Changing the interface of a minibinder against GrlR

The target was the negative regulator GrlR from Enterobacterales.

Target sequence: MKDGIYRVTFDSNQNDYGFGIVTVRNGSINGGDHTCYYQGVFVGDKVDLRVVTYNKNNTSVFGDLDKFNLDLSFREMPGGAVFDGCVSGRSDLKLKGSMHFLDDAV

Starting minibinder sequence: QKIFENFLDFMFFVEQILEEAGDRELAREFFRLFFKLFDEYPDEDSEELAKKFAKEFYELLKDKESDSIEEILKILEEYINQ

This is the structural model for those sequences.
């Protein structure tokens, strides 16, 4: 994954749709949105992404889950990447998304 | 001249227009159509996939009456013809 700042867009099979900002640097991916922050490390094209709700006025795309991990697979393409996966241990909770490169990381 | 260098740049541009117009459900439908086509044509070239997407999304929108939708339709037509 190229180092940089990315806009992420994601949709869940729980009828919710969201977007956020992430930074990719040295094989790490970190970021957040108005509800949650995310942390992970690439192992090949996969990430075990930790997601934590920090804003008590909002809910995550999976409703009542305040803290969870996502098992994500990434596919690089011109302009960024697409990704898909599920909540760890809950394959019925699925998510798809895209990452669009915005700018270099400093 | 070429408006977008790649399919993700095109997606991002349309998403921004739809979000600025406040049509969150249409933005979500746009996003879901992208993945539907990406799943149906996994080996398709990115430029050809973008043309398929633009044609299908244009057909979904052409019967709607809105100034912001007409702007999107114009952008889709320009993308298709490049």
């Amino acid at each position: 994954m190229k180092d940089g700042i990315y806009r992420v867009t994601f949709d869940s099979n729980q009828n919710d749709y969201g977007f956020g900002i992430v930074t990719v640097r040295n094989g790490s991916i970190n970021g957040g949105d108005h509800t949650c922050y995310y942390q992970g490390v690439f192992v090949g094209d996969k990430v075990d992404l930790r997601v934590v709700t920090y804003n008590k006025n909002n809910t995550s795309v999976f409703g009542d889950l305040d803290k969870f991990n996502l098992d994500l697979s990434f596919r690089e393409m011109p302009g960024g990447a697409v990704f898909d996966g599920c909540v760890s241990g809950r394959s019925d909770l699925k998510l798809k998304g895209s990452m669009h490169f915005l700018d270099d990381a400093v | 001249q070429k408006i977008f260098e790649n399919f993700l740049d095109f997606m991002f541009f349309v998403e921004q227009i739809l979000e600025e117009a406040g049509d969150r459900e249409l933005a979500r439908e746009f996003f879901r159509l992208f993945f539907k086509l990406f799943d149906e044509y996994p080996d398709e070239d990115s430029e050809e996939l973008a043309k398929k997407f633009a044609k299908e999304f244009y057909e979904l929108l052409k019967d709607k009456e809105s100034d912001s939708i007409e702007e999107i339709l114009k952008i889709l037509e320009e993308y298709i013809n490049q």

All structures here were computed rather than measured, as was every verdict on whether a mutation strengthened binding, weakened it or left it alone.

The first step mutated Arg28 to Tyr in the binder's second helix, and predicted binding was reduced. The arginine had formed a salt bridge with target Asp11 and rested against target Asn15 and Tyr17, whereas the tyrosine only grazed this patch. Nearby, binder Phe31 lost contact with target Phe10, Asp11 and Gly97. A rigid ring probably could not follow the surface as the flexible arginine had. The starting design remained the baseline, the design on which each new mutation was made and judged.

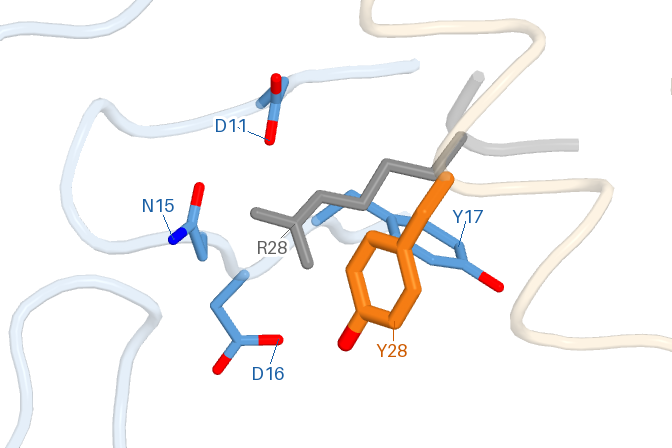
Arg28 to Tyr, with the old side chain in gray, the new one in orange, and target Asp11, Asn15, Asp16 and Tyr17 in blue. The close-ups each come from a single predicted structure, whose polar contacts are dashed; the description keeps to bonds found in a majority of the models.

The next step combined Phe12 to Leu and Glu19 to Tyr in the binder's first helix with Phe35 to Met in the second. Together they reduced predicted binding. The smaller Leu12 still met target Arg7 and His100 but no longer reached Leu102. Tyr19 stayed against target Phe19 but, lacking a charge, gave up the salt bridge to target Arg7. Met35 kept the partners of the phenylalanine it replaced. The losses along the first helix offered the likelier explanation, although this step could not separate the mutations, and none was kept.

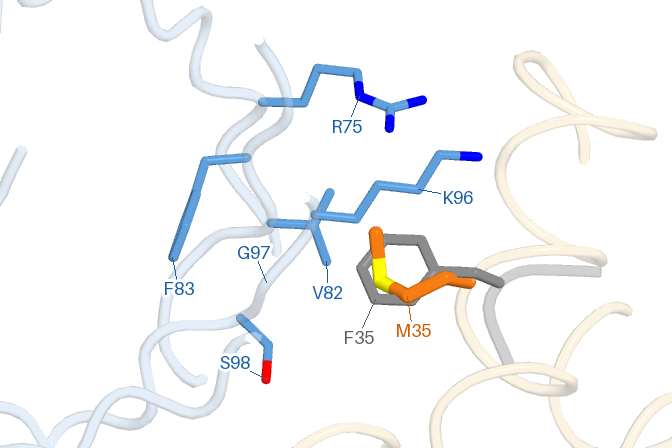
Phe35 to Met, shown with target residues including Val82, Lys96, Gly97 and Ser98.

Arg24 to Lys, Phe31 to Arg and Asp39 to Glu, all in the second helix, were tried together, and predicted binding fell. Phe31 had covered a broad patch of the target's sheet, formed by Thr9, Phe10, Asp11, Tyr17, Lys96 and Gly97. Arg31 gained a salt bridge to target Asp11 but covered less of the patch, and binder Arg32 lost its own bridge to that aspartate. Lys24 dropped a hydrogen bond to the backbone of target Tyr17, while Glu39 preserved the pairing with target Lys96. Trading nonpolar cover for a competing charge may have contributed, and the set was discarded.

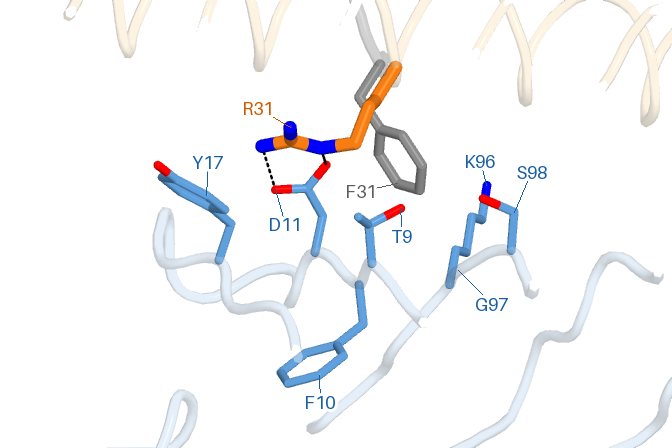
Phe31 to Arg among target Thr9, Phe10, Asp11, Tyr17, Lys96 and Gly97.

Mutating binder Arg28 to Gln left predicted binding essentially unchanged. The glutamine replaced the salt bridge to target Asp11 with a hydrogen bond and still lay against target Tyr17. This suggested that a flexible polar side chain could serve here without a positive charge. With no gain, the baseline kept its arginine.

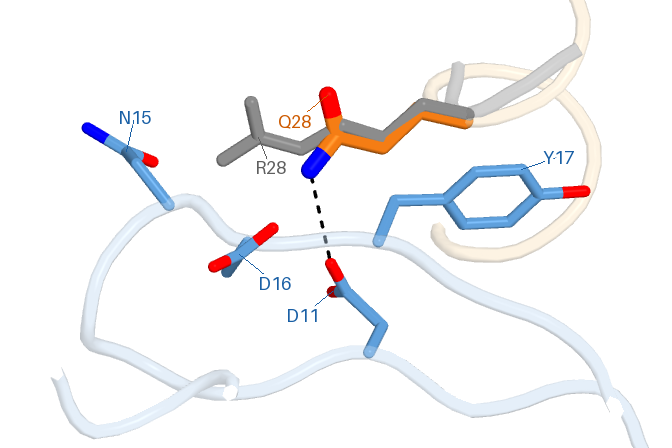
Arg28 to Gln beside target Asp11, Asn15, Asp16 and Tyr17.

Asn6 to Leu, in the loop before the binder's first helix, reduced predicted binding. The asparagine had sat against Pro78 in a target loop. The leucine variant could not be placed reliably on the target, so its contacts offered no explanation. A small polar residue may simply suit this loop better, and the leucine was dropped.

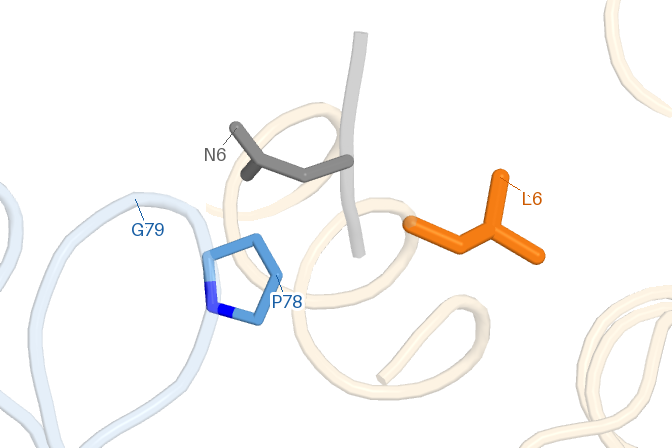
Asn6 to Leu near target Pro78 and Gly79, with the variant overlaid on the earlier design's pose.

With Leu8 to Glu, in the first helix, predicted binding was greatly reduced. The leucine had nestled against target Met77, Gly79, Gly80 and Ala81, a stretch with no positive side chain to balance a carboxylate. Burying a charge there would be costly, though this remained an inference because the variant's position on the target was uncertain. The baseline did not change.

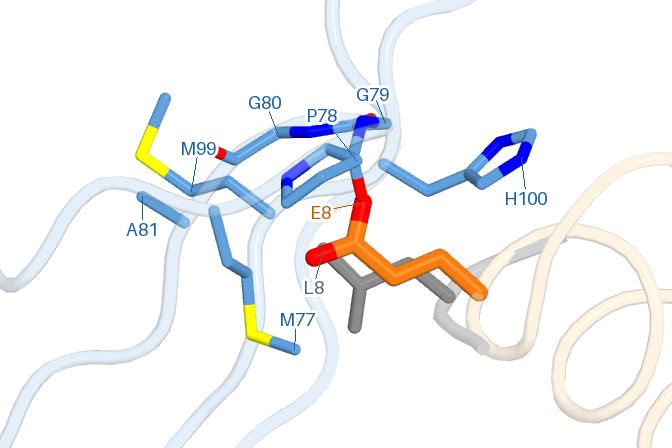
Leu8 to Glu, superimposed on the earlier design's pose, with target Met77 through Ala81, Met99 and His100.

Leu8 to Tyr, at the same binder position, also brought a large reduction in predicted binding and was rejected. Again no dependable bound arrangement emerged. Since tyrosine is neutral, charge alone could not account for both results. The niche by the target's glycines seemed to need a nonpolar side chain of moderate size, with little tolerance for a long ring tipped by a hydroxyl.

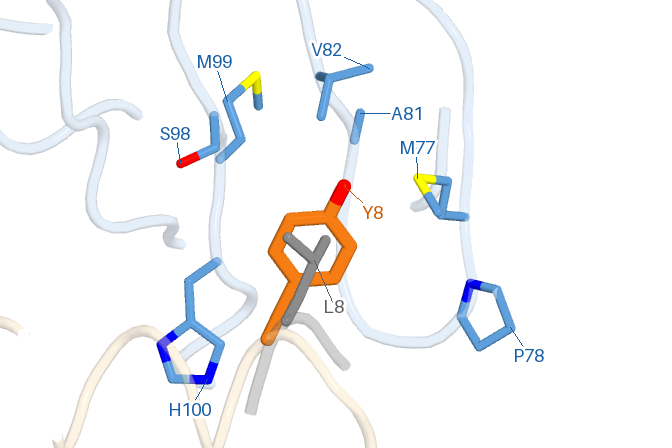
Leu8 to Tyr with target Met77, Pro78, Ala81, Val82 and His100.

The following step joined Asn6 to Ser in the binder's opening loop with Ala27 to Met and Phe31 to Ile in its second helix. Predicted binding improved. Ser6 stayed against target Pro78 and added a hydrogen bond to its backbone. Met27 kept the alanine's contact with target Tyr17 and extended to Phe19. Ile31 let go of target Phe10, Lys96 and Gly97, held on to Thr9, Asp11 and Tyr17, and also reached Phe19.

The surroundings shifted too. Binder Glu15 gained a salt bridge to target Arg7 as binder Gln16 lost its hydrogen bond there, and binder Phe35 moved from target Val82 toward Asp11 and Ser98. Fuller nonpolar cover of the target's Tyr17 and Phe19 rings was a plausible benefit, but no single mutation could be credited. All three entered the new baseline.

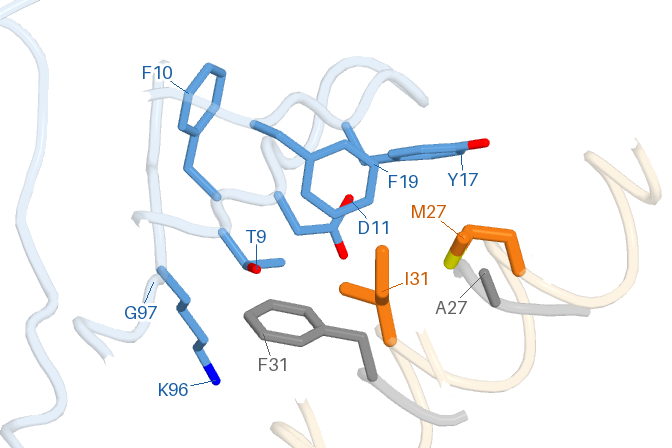
Phe31 to Ile and Ala27 to Met, with target residues including Thr9, Asp11, Tyr17 and Phe19.

Arg28 to Gln was then tried on this baseline, and predicted binding stayed about the same. Here the binder's arginine simply leaned on target Tyr17, without a salt bridge to Asp11, and the glutamine did likewise. The charge again appeared dispensable, but the mutation was not adopted.

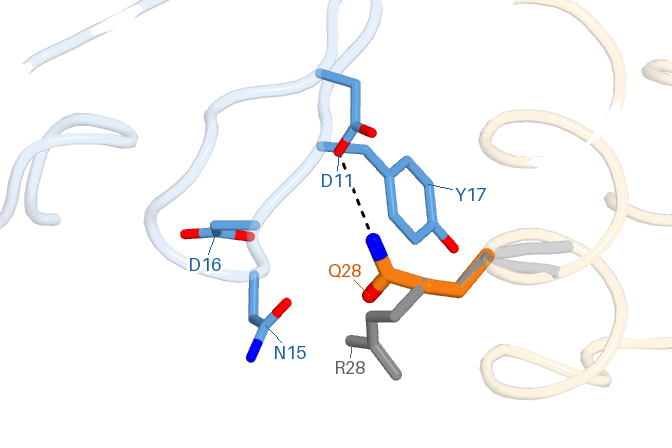
Arg28 to Gln, shown with target Asp11, Asn15, Asp16 and Tyr17.

Gln16 to Ile, in the first helix, made no appreciable difference to predicted binding. The glutamine by now only brushed target Arg7, and the isoleucine was equally peripheral, which probably explained the tolerance. A backbone hydrogen bond between binder Pro42 and target Arg75 disappeared without evident cost. The baseline retained Gln16.

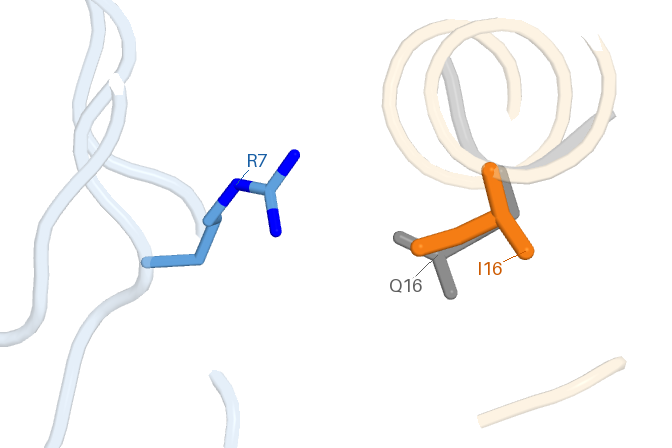
Gln16 to Ile next to target Arg7.

Gln16 to Glu in the first helix came together with Arg24 to Leu and Met27 to Tyr in the second, and predicted binding dropped sharply. Glu16 made no lasting contact, while Leu24 settled against target Tyr17, which the arginine had only skimmed. Tyr27 kept the methionine's aromatic partners and added a hydrogen bond to target Arg7. However, binder Glu15 lost its salt bridge to that arginine, and binder Ile31 lost target Tyr17 and Phe19. The bulky tyrosine may have displaced its neighbors, although the other mutations could have shared the blame. The set was rejected, an example of new contacts arriving at the expense of existing ones.

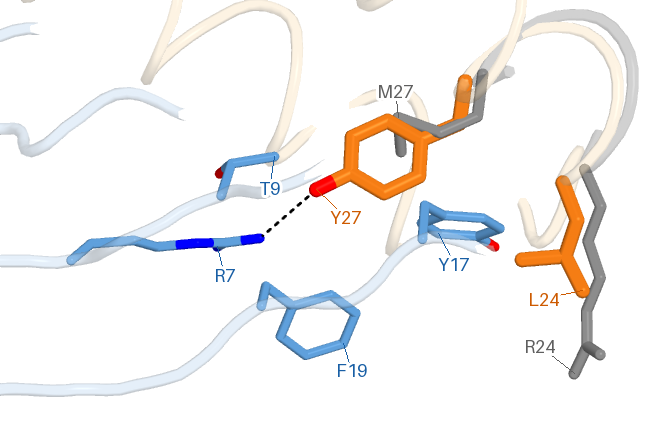
Met27 to Tyr and Arg24 to Leu, with target Arg7, Thr9, Tyr17 and Phe19.

Shortening Glu15 to Asp in the binder's first helix reduced predicted binding. The glutamate had paired with target Arg7, hydrogen bonded to Thr9 and lain against Thr9 and Phe19. The aspartate kept only the salt bridge. Because the charge was the same, the glutamate's extra reach appeared to be what mattered, and it stayed in the baseline.

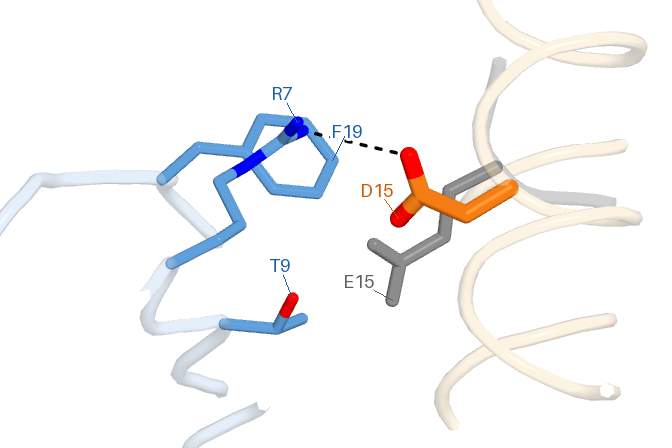
Glu15 to Asp alongside target Arg7, Thr9 and Phe19.

Phe35 to Met, this time on its own, left predicted binding about unchanged. From the second helix, both side chains lay over target Lys96 and Gly97, and the methionine exchanged contacts with target Asp11 and Ser98 for one with Thr9. An aromatic ring thus seemed unnecessary here. The result also pointed toward binder positions 12 and 19 as the source of the earlier combined loss, though the baseline had since changed. The methionine was not carried forward.

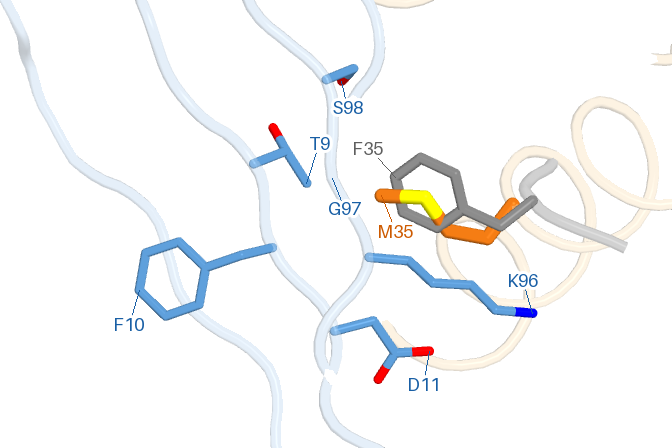
Phe35 to Met among target Thr9, Asp11, Lys96, Gly97 and Ser98.

Phe38 to Ile, further along the second helix, improved predicted binding. The isoleucine touched the same target residues as the phenylalanine, Met77 and Val82, and binder Phe34 gained a contact with target Ser98. So small a change in contacts did not fully explain the gain. A compact branched side chain may have fitted this nonpolar patch better and let the helix settle. Ile38 became part of the baseline.

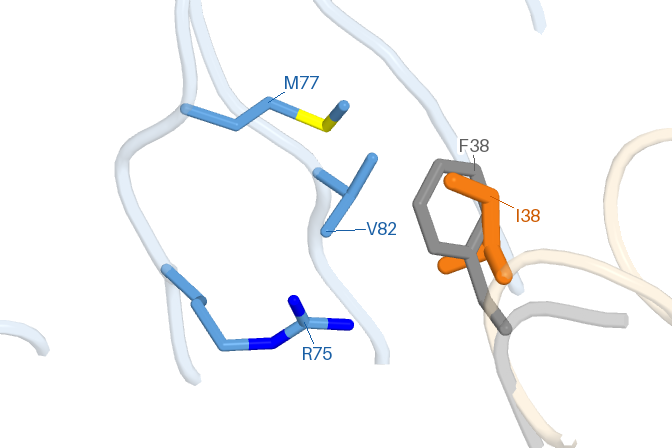
Phe38 to Ile with target Arg75, Met77 and Val82.

When binder Arg28 was mutated to His, predicted binding was reduced. In this baseline the arginine hydrogen bonded to the backbone of target Asn15 and rested on Tyr17. The histidine lost that bond, but made another to target Asp11 and touched Asn15, Asp16 and Tyr17, so the contacts alone gave no clear reason. Taken with the tyrosine and glutamine results, the step suggested that flexible polar chains suited this site better than rings. Arg28 stayed.

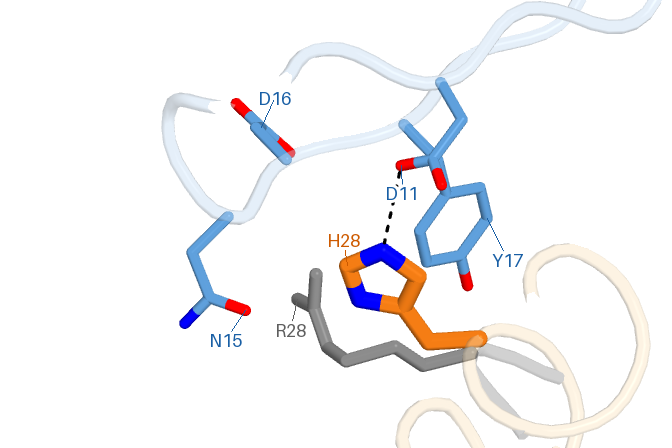
Arg28 to His beside target Asp11, Asn15, Asp16 and Tyr17.

Gln1 to Ser, at the binder's amino terminus, had no notable effect on predicted binding. Neither residue made a persistent contact with the target, so there was probably little to gain or lose. The baseline was left as it was.

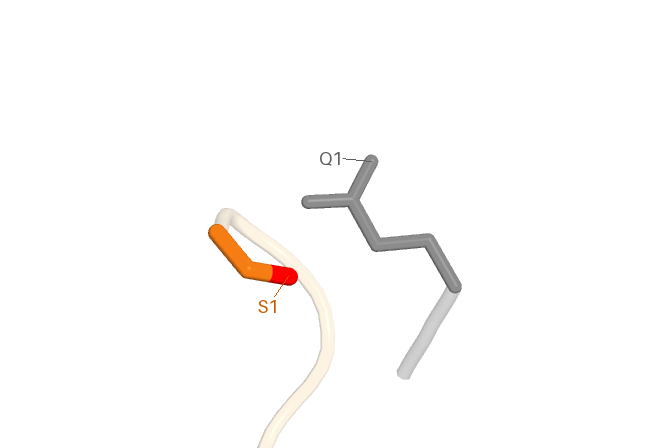
Gln1 to Ser, with the old binder overlaid on the new pose and no target residue near enough to draw.

Enlarging Ile38 to Trp in the second helix reduced predicted binding. The tryptophan kept target Met77 and Val82 and also reached Arg75, while binder Phe34 shifted from target Ser98 to Val82. Both aromatic residues had now fared worse here than isoleucine, consistent with bulk disturbing the seating of the helix even when it touched more of the target. The isoleucine was retained.

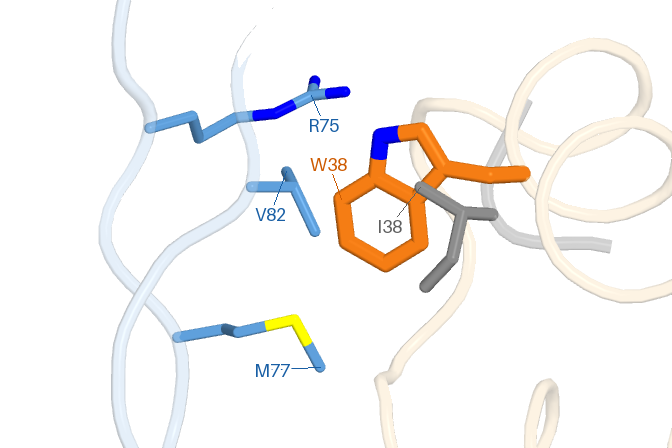
Ile38 to Trp with target Arg75, Met77 and Val82.

Phe35 to Leu, one turn earlier in that helix, improved predicted binding and was kept. The leucine remained over target Lys96 and Gly97 but gave up Asp11 and Ser98, and a backbone hydrogen bond appeared between binder Ile38 and target Arg75. Since methionine had made no difference, removing the ring was apparently not enough. Leucine's shorter, branched shape may have allowed this end of the helix to sit more closely.

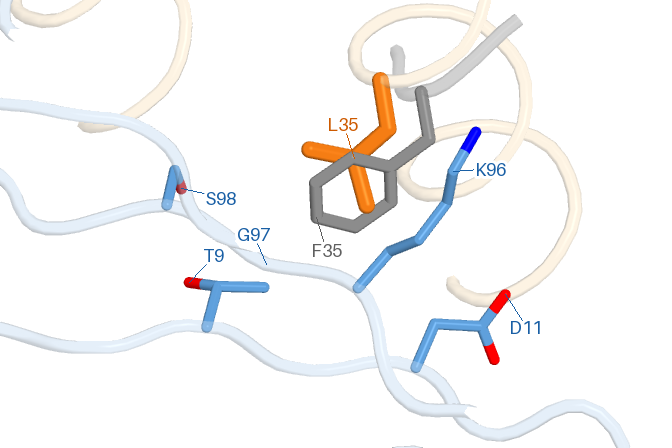
Phe35 to Leu among target Thr9, Asp11, Lys96, Gly97 and Ser98.

That step produced the best design overall, carrying Asn6 to Ser, Ala27 to Met, Phe31 to Ile, Phe35 to Leu and Phe38 to Ile. Its predicted binding was greatly improved over the start, and its interface was modelled with confidence.

Final sequence: QKIFESFLDFMFFVEQILEEAGDRELMREFIRLFLKLIDEYPDEDSEELAKKFAKEFYELLKDKESDSIEEILKILEEYINQ

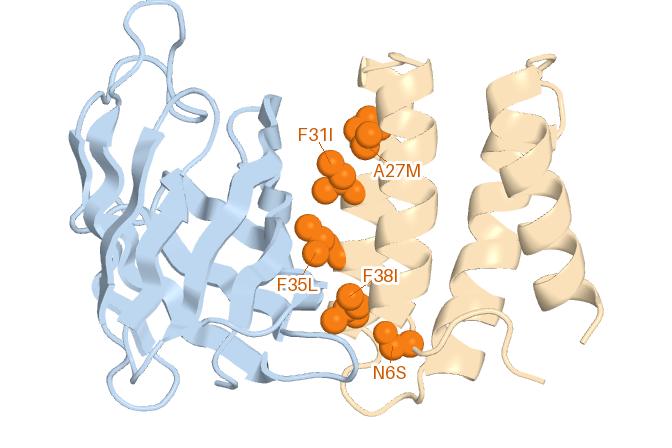
The whole final complex, with the target in pale blue, the binder in pale orange and the side chains that differ from the start as orange spheres.

Against GrlR, the predictions favored medium-sized aliphatic side chains at the heart of the interface. Binder Leu8, against the target's Met77 to Gly80 loop, tolerated neither glutamate nor tyrosine. Leu35 over target Lys96 and Gly97, and Ile38 against target Met77 and Val82, each outperformed phenylalanine in a single mutation. Met27 and Ile31 over target Tyr17 and Phe19, with a small polar Ser6 beside target Pro78, were favored as a group.

Around that core, the predictions favored a full-length glutamate at binder position 15, reaching target Arg7 and Thr9, and a flexible polar residue such as arginine or glutamine at position 28. The best design also retained Phe12 against target Arg7, His100 and Leu102, Asp9 bonded to target His100, and salt bridges from Glu19 to target Arg7 and from Asp39 to target Lys96, though none of these was tested alone. Binder positions 1 and 16 offered no gain with the residues tried. The changes to avoid were charge or bulk at binder position 8, leucine at 6, a shorter acid at 15 and rings at 28 or 38, with arginine at 31 and tyrosine at 27 suspect only as parts of combinations. On this surface, predicted binding seemed to depend more on how well a side chain fitted among its neighbors than on how much of the target it touched.